The target was an RNA polymerase sigma-70 region 4 domain-containing protein from Oscillospiraceae.

Target sequence: MTPKEYLQQYGTAMRRIRAISDHLAELRAIAENLRTEDGHRVELDAAVANLVDTERKVSAEVAKLCKLETEIACTIDRMQEPYRTLLYERYINGKTWEQVAVSMNYSYVHVVHNLHPKALKTVRDLIAFNT

Starting nanobody, numbered sequentially along the chain: QVQLQESGGGLVQAGGSLRLSCAASGRIDSNYLVGWFRQAPGKEREFVAAVLLRDGSAYNADSVKGRFTISRDNAKNTVSLQMNSLKPEDTAVYYCAADRYPRGDDDEYIYWGQGTQVTVSS

This is the structural model for those sequences.
């Protein structure tokens, strides 16, 4: 796994957590609609049981994704400046390289051809040390 | 939409100099990043230098810092690489490349020239 691919997992995990949260909200809305029908108590109990089972599976997946996000953030926090701030702005805050350059008061070419490649080398070393 | 043509390559003795030129045509303006890459046989392509056409800000890779200087001439739509104190390890095909500023992902430049051979003999 490349250092860039490692860091990009943060944004992927955030998007997946949001998609999972939207799915849970949909399932809860379905269960609420079933509660309004008289004479269908057995069906309501089954729907609640299915929601609970689904929530258990989803919660385990969300816990794994949150752990991954925390690991990546901790890796970034171990870095020296300016690399820590650069990677945080790019991969945690989701800023474009132009926005990173402006926020850190660097030229665009300095960011993308000097600072970012050097930051990735340090990430490679940190990932290899922890394996 | 953007065409790049390199020139100025050739054979030179160690310690010598060459000046590469990249002529850009098509739909290119000050919102482009232009750079030089090189590839030696059996090695991966590596970054050499780049300049943002808008403001002339530039960066030269550490392996060539102090020896190579990238410059632009917006009136002629050319970007040049002055290569001084050449070493045998500088032997490679040198490619001009261009990408629109701002870039999306920074993996690959979009437009590439055909390359020019630089050979440094010892």
């Amino acid at each position: 796994m490349t250092p860039k691919e490692y860091l990009q997992q943060y944004g992927t995990a955030m998007r997946r957590i949001r998609a999972i949260s939207d799915h849970l909200a949909e399932l809860r809305a379905i269960a609420e609609n079933l509660r309004t029908e008289d004479g269908h108590r057995v069906e309501l109990d089954a729907a609640v049981a299915n929601l609970v089972d689904t929530e258990r599976k989803v919660s385990a997946e969300v816990a794994k994704l949150c752990k991954l996000e925390t690991e990546i953030a901790c890796t970034i926090d171990r870095m020296q400046e300016p690399y820590r701030t650069l990677l945080y702005e790019r991969y945690i805050n989701g800023k474009t390289w132009e926005q990173v350059a402006v926020s850190m008061n660097y030229s665009y070419v300095h960011v993308v051809h000097n600072l970012h490649p050097k930051a990735l080398k340090t990430v490679r070393d940190l990932i290899a040390f922890n394996t | 939409q953007v065409q790049l043509q390199e020139s100025g390559g050739g054979l030179v003795q160690a310690g010598g100099s060459l000046r590469l030129s990249c002529a850009a045509s098509g739909r290119i303006d000050s919102n482009y990043l232009v750079g030089w890459f090189r590839q030696a046989p059996g090695k991966e392509r590596e970054f050499v230098a780049a300049v943002l056409l808008r403001d002339g800000s530039a960066y030269n890779a550490d392996s060539v810092k102090g020896r190579f200087t990238i410059s632009r001439d917006n009136a002629k739509n050319t970007v040049s690489l002055q290569m001084n104190s050449l070493k045998p390890e500088d032997t490679a095909v040198y490619y001009c490349a261009a990408d629109r500023y701002p870039r999306g992902d920074d993996d690959e430049y979009i437009y590439w020239g055909q390359g020019t051979q630089v050979t440094v003999s010892s």

Every structure and effect described here came from computational prediction, not measurement.

## Step 1: positions 52 and 109

With binder leucine 52 to methionine and tyrosine 109 to histidine, the variant was probably a weaker binder than the starting design. In CDR2, Leu52 had only grazed target Val109, while Tyr109 in CDR3 had packed against and hydrogen-bonded to target His113. The variant had no reliable pose and, like any that lost ground, was discarded.

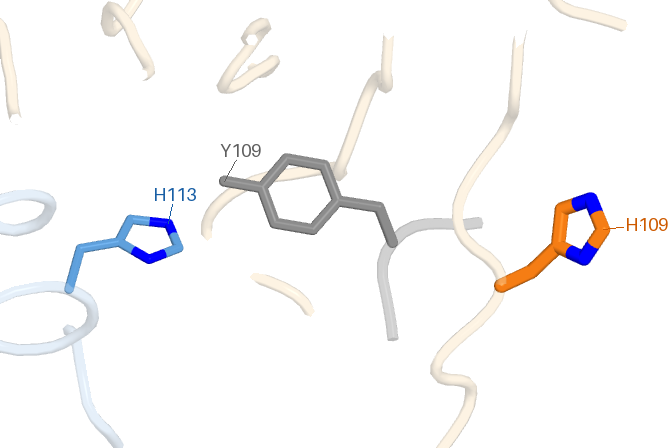
Tyrosine 109 to histidine near target His113, overlaid on the earlier pose, with the old side chain gray, the new orange and target residues blue. Only one of the repeated predictions is pictured each time, with dashes for its possible hydrogen bonds; the text follows the consensus of the predictions, so the two can differ.

## Step 2: position 105

Aspartate 105 to tryptophan, in CDR3, was predicted to reduce affinity. The aspartate had formed a salt bridge with target Lys4, which a neutral ring cannot do. That loss may have mattered, although the variant could not be placed with confidence.

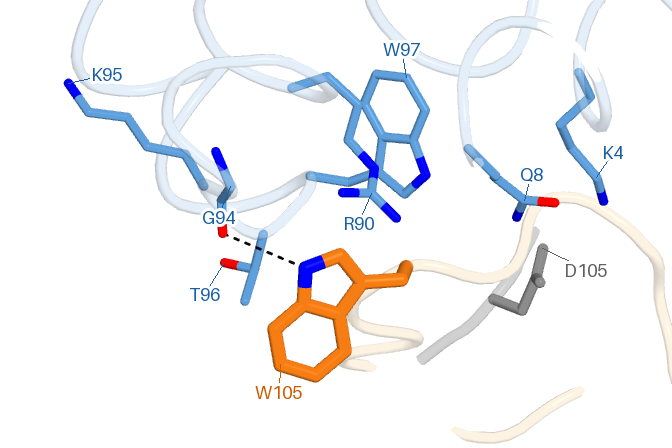
Aspartate 105 to tryptophan near target Lys4, Arg90 and Trp97.

## Step 3: positions 101 and 104

Once tyrosine 101 to leucine and glycine 104 to asparagine entered CDR3, the nanobody became a tighter binder in the model. Leu101 kept the packing on target Tyr108 but gave up Glu98. Gly104 had brushed target Arg90 and Trp97, and Asn104 brushed only Arg90. Binder Arg103 also lost its backbone hydrogen bond to target Tyr108. These losses did not explain the gain, but both edits were carried forward.

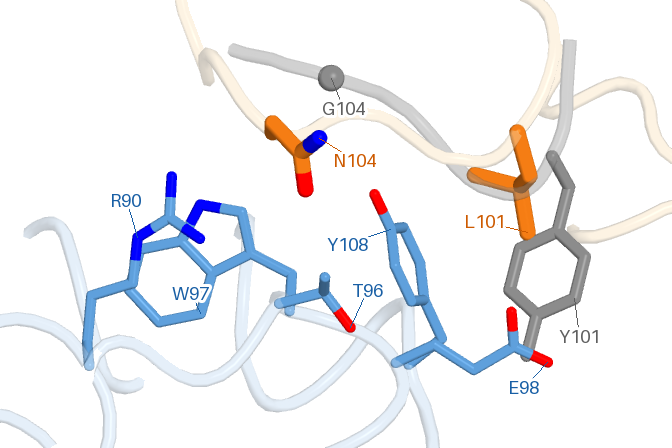
Tyrosine 101 to leucine and glycine 104 to asparagine near target Arg90, Glu98 and Tyr108.

## Step 4: positions 101 and 103

Leucine 101 to tyrosine with arginine 103 to valine was likely very detrimental to binding, relative to the best design so far. Both CDR3 residues had rested against target Tyr108. No dependable pose emerged to show what replaced those contacts.

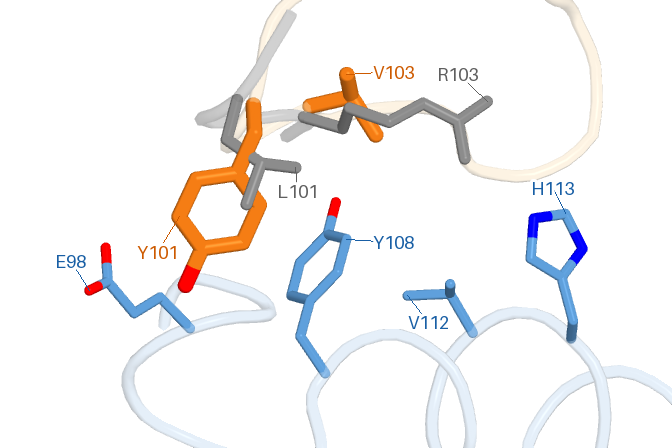
Leucine 101 to tyrosine and arginine 103 to valine near target Glu98 and Tyr108.

## Step 5: position 106

The predicted effect of aspartate 106 to isoleucine, in CDR3, was stronger binding. The aspartate had made a salt bridge with target Lys4 and a hydrogen bond to His116. Isoleucine instead packed against target Trp97, Val112 and His116. This largely nonpolar patch probably suited a hydrocarbon better than a charge, which is costly to strip of water. The edit was kept.

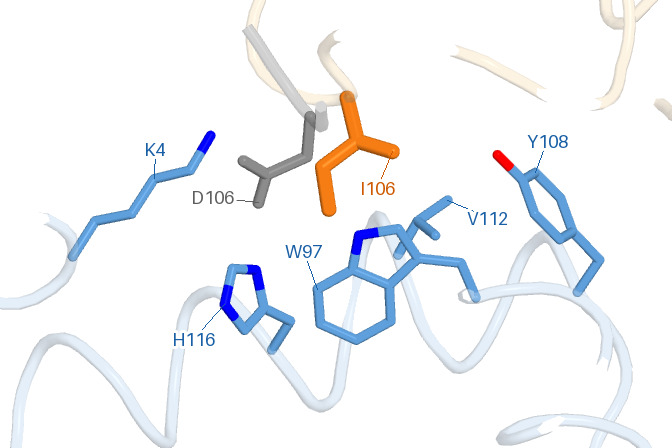
Aspartate 106 to isoleucine near target Lys4, Trp97, Val112 and His116.

## Step 6: positions 33 and 106

The variant with leucine 33 to phenylalanine and isoleucine 106 to tyrosine was probably a much weaker binder than the best design so far. Leu33, in CDR1, had packed on target Tyr108, and Ile106 on the Trp97 patch. Either ring may have been too bulky, but the pose was too uncertain to tell.

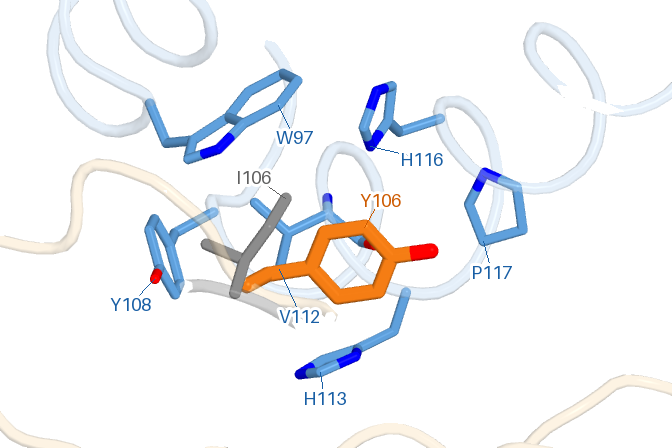
Isoleucine 106 to tyrosine near target Trp97, Val112 and His116.

## Step 7: positions 59 and 106

Tyrosine 59 to tryptophan with isoleucine 106 to tryptophan was predicted to cut affinity sharply. Tyr59, in CDR2, had lain against target Val109, His113 and Asn114, hydrogen-bonding to the last. The edits removed its hydroxyl and enlarged two well-packed side chains, leaving no trustworthy pose.

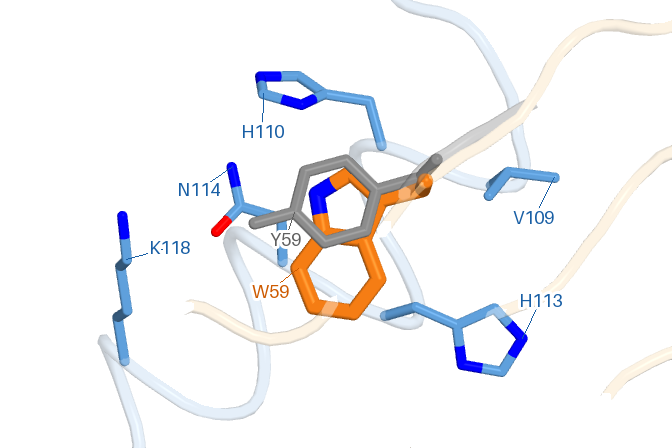
Tyrosine 59 to tryptophan near target Val109, His113 and Asn114.

## Step 8: positions 103 and 107

After arginine 103 to lysine and aspartate 107 to glutamate, the modelled binding became far weaker. Arg103 had packed on target Tyr108, and Asp107, also in CDR3, had formed a salt bridge with target Lys4. Both charges were preserved, yet no convincing pose remained, suggesting that shape or length mattered at one or both sites.

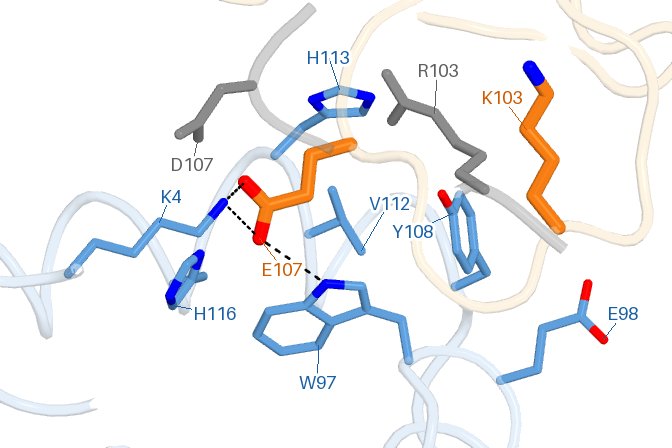
Arginine 103 to lysine and aspartate 107 to glutamate near target Lys4 and Tyr108.

## Step 9: position 52

Leucine 52 to alanine was likely very harmful to binding. Both side chains merely skimmed target Val109, but binder Ile106 lost its packing on target Trp97 and His116. Leu52 may therefore have helped hold CDR3 in position, despite making little contact itself.

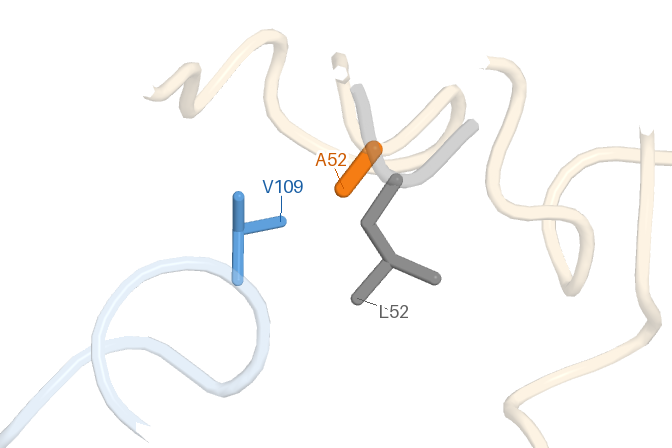
Leucine 52 to alanine near target Val109.

## Step 10: positions 50 and 57

The expected effect of alanine 50 to threonine with serine 57 to asparagine was much weaker binding. In CDR2, Ala50 had lightly touched target Val109 and His113, and Ser57 target Ser107 and Val109. Larger residues may have crowded these spots, though the model offered no firm pose.

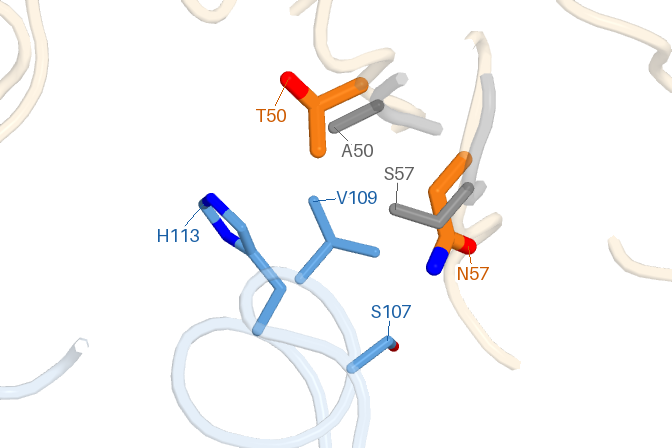
Alanine 50 to threonine and serine 57 to asparagine near target Ser107, Val109 and His113.

## Step 11: positions 106 and 109

With isoleucine 106 to proline and tyrosine 109 to tryptophan, the nanobody was probably weaker than the best design so far. Pro106 kept target Trp97 and Val112 but lost His116. Trp109 packed on target His113 without the hydrogen bond, and binder Arg103 stopped packing on target Tyr108. New hydrogen bonds from binder Asn104 to target Arg90 and Trp97 apparently did not compensate.

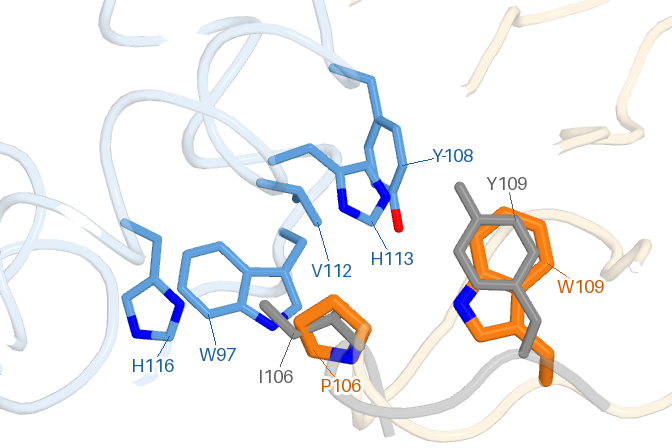
Isoleucine 106 to proline and tyrosine 109 to tryptophan near target Trp97, His113 and His116.

## Step 12: positions 57 and 101

Serine 57 to asparagine with leucine 101 to tyrosine was computed to reduce affinity greatly. Asn57 grazed the same residues as serine. Tyr101 kept target Tyr108 and added packing and a hydrogen bond with Glu98. Binder Arg103 traded packing on target Tyr108 for a backbone hydrogen bond, while binder Asn104 and Asp107 gained contacts with target Arg90 and Lys4, respectively. These mostly added contacts did not account for the drop.

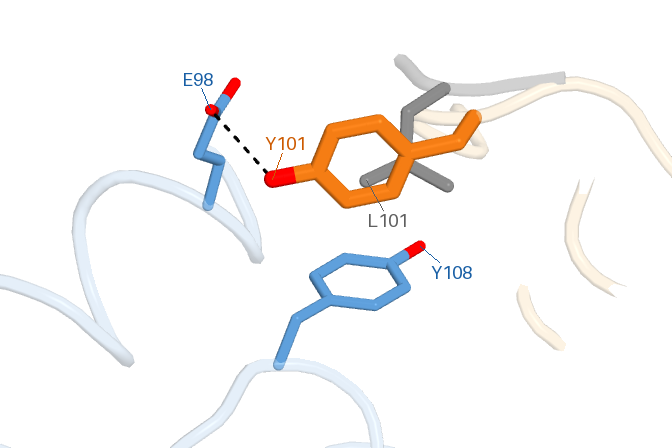
Leucine 101 to tyrosine near target Glu98 and Tyr108.

## Step 13: positions 33 and 109

Once leucine 33 to tyrosine and tyrosine 109 to glutamate were introduced, predicted binding became much weaker. Leu33 had packed on target Tyr108 and Tyr109 on target His113. Added bulk at the first site or a missing ring at the second could have been responsible, but no reliable pose was found.

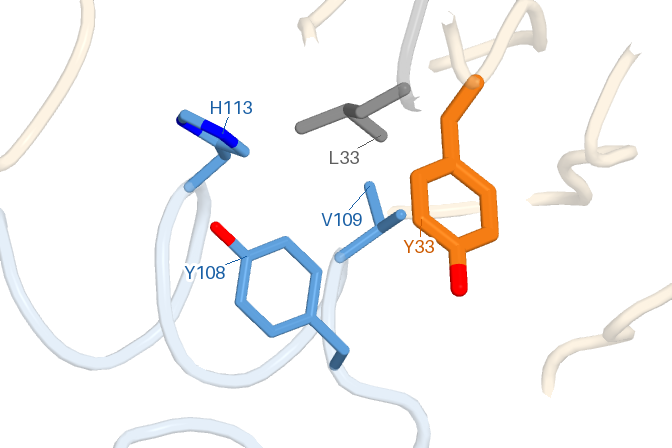
Leucine 33 to tyrosine near target Tyr108, Val109 and His113.

## Step 14: positions 103 and 106

Arginine 103 to tyrosine with isoleucine 106 to leucine was likely very damaging to binding. The original residues had packed on target Tyr108 and the Trp97 patch, respectively. Leucine differs from isoleucine only in branching, but with two edits and an uncertain pose, neither could be singled out.

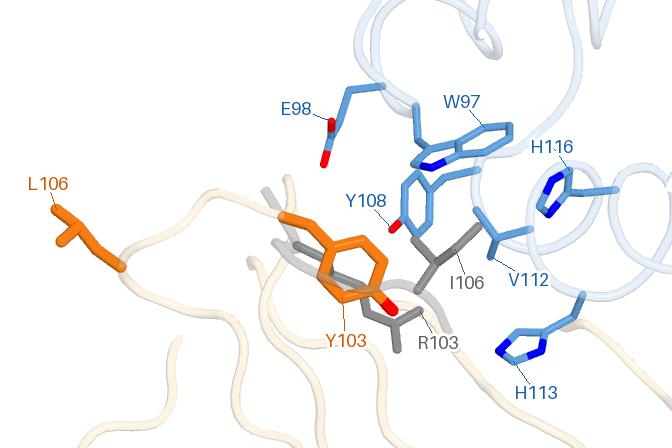
Arginine 103 to tyrosine and isoleucine 106 to leucine near target Trp97 and Tyr108, overlaid on the earlier pose.

## Step 15: positions 33 and 59

The predicted effect of leucine 33 to isoleucine with tyrosine 59 to glutamate was stronger binding. Ile33 kept target Tyr108 and added Val109. Glu59 retained the tyrosine's contacts and added packing and a hydrogen bond with target His110, plausibly because a carboxylate accepts hydrogen bonds well from histidine. Binder Asn104 also gained a backbone hydrogen bond to target Arg90. Both edits were carried forward, their separate contributions unknown.

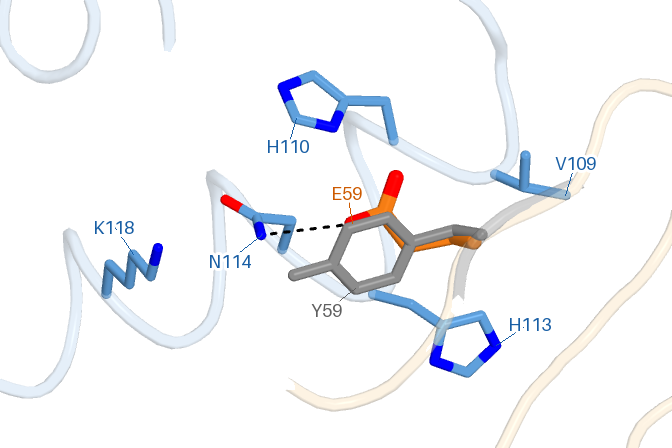
Tyrosine 59 to glutamate near target His110, His113 and Asn114.

## Step 16: positions 102 and 103

The variant with proline 102 to alanine and arginine 103 to phenylalanine probably bound far more weakly than the best design so far. Pro102 had grazed target Glu98, to which Arg103 now made a backbone hydrogen bond. Losing the rigid proline may have loosened CDR3, although the variant's pose was unresolved.

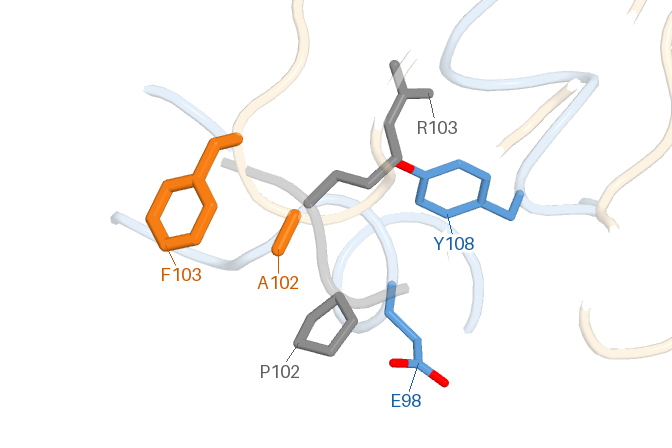
Proline 102 to alanine and arginine 103 to phenylalanine near target Glu98 and Tyr108.

## Step 17: positions 102 and 109

Proline 102 to tyrosine with tyrosine 109 to arginine was predicted to lower affinity steeply. The edits removed both the proline beside target Glu98 and the ring hydrogen-bonded to target His113. No credible pose showed which mattered more.

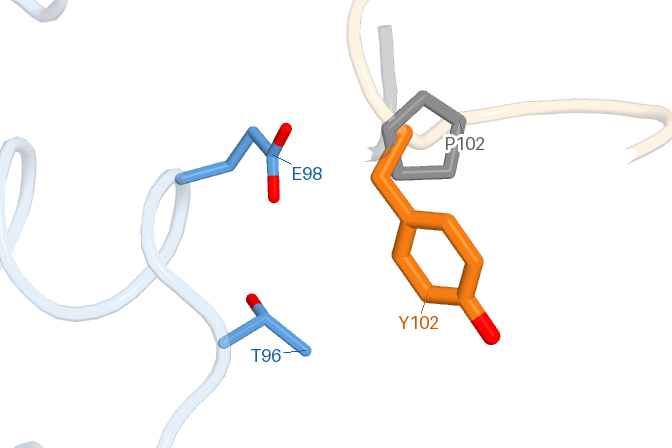
Proline 102 to tyrosine near target Thr96 and Glu98, overlaid on the earlier pose.

## Step 18: positions 103 and 106

After arginine 103 to valine and isoleucine 106 to phenylalanine, the nanobody became a weaker binder in the model. Val103 lacked the backbone bond to target Glu98 and only brushed Trp97 and Tyr108. Phe106 left the Trp97 patch and found no stable contact. Binder Leu101, Asn104 and Asp107 lost contacts with target Glu98, Arg90 and Lys4, respectively, suggesting that CDR3 had shifted.

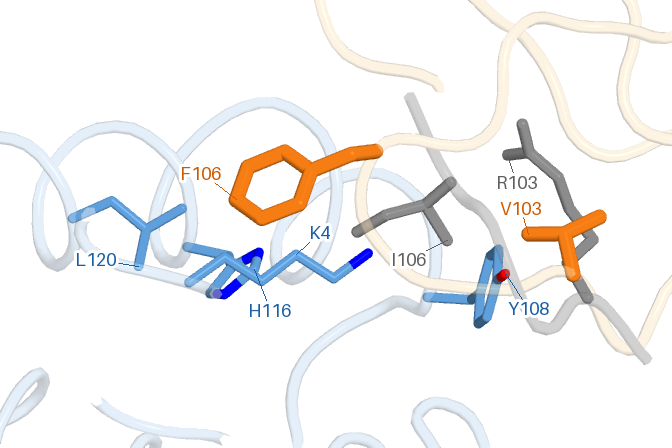
Arginine 103 to valine and isoleucine 106 to phenylalanine near target Lys4, Tyr108 and His116, with the earlier binder overlaid on the new pose.

## What the target wants

The best design overall came from step 15 and carried Ile33, Glu59, Leu101, Asn104 and Ile106. It was predicted to bind far better than the start, with a moderately confident interface.

Final sequence: QVQLQESGGGLVQAGGSLRLSCAASGRIDSNYIVGWFRQAPGKEREFVAAVLLRDGSAENADSVKGRFTISRDNAKNTVSLQMNSLKPEDTAVYYCAADRLPRNDIDEYIYWGQGTQVTVSS

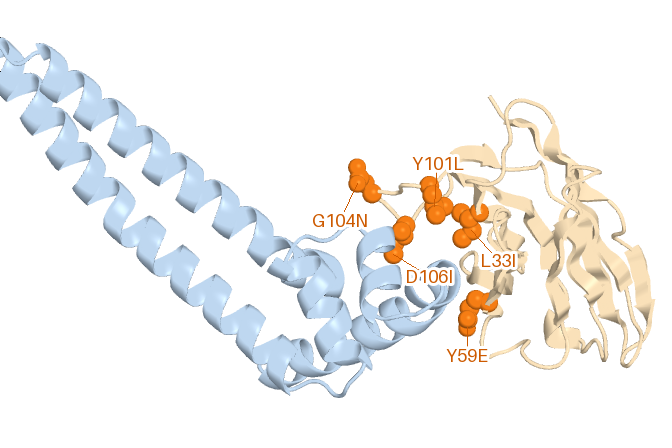
The final complex, with the target pale blue, the binder pale orange and the side chains changed from the start as orange spheres.

The predictions favored branched aliphatic residues on the target's nonpolar patches: binder Ile106 against Trp97, Val112 and His116, and binder Ile33 and Leu101 against Tyr108. Of these, only isoleucine 106 was tested alone. Polar partners completed the interface: binder Glu59 with target His110 and Asn114, binder Tyr109 with target His113, and binder Asp105 and Asp107 with target Lys4. In the framework, never edited, Phe47 packed on target His113 and Asp62 paired with target Lys118.

The predictions argued against shrinking binder Leu52 or putting tryptophan at 105. They also disfavored aromatic residues at 33, 101 or 106, enlarging Ser57, and replacing Pro102, Arg103 or Tyr109, although that evidence came entirely from paired edits.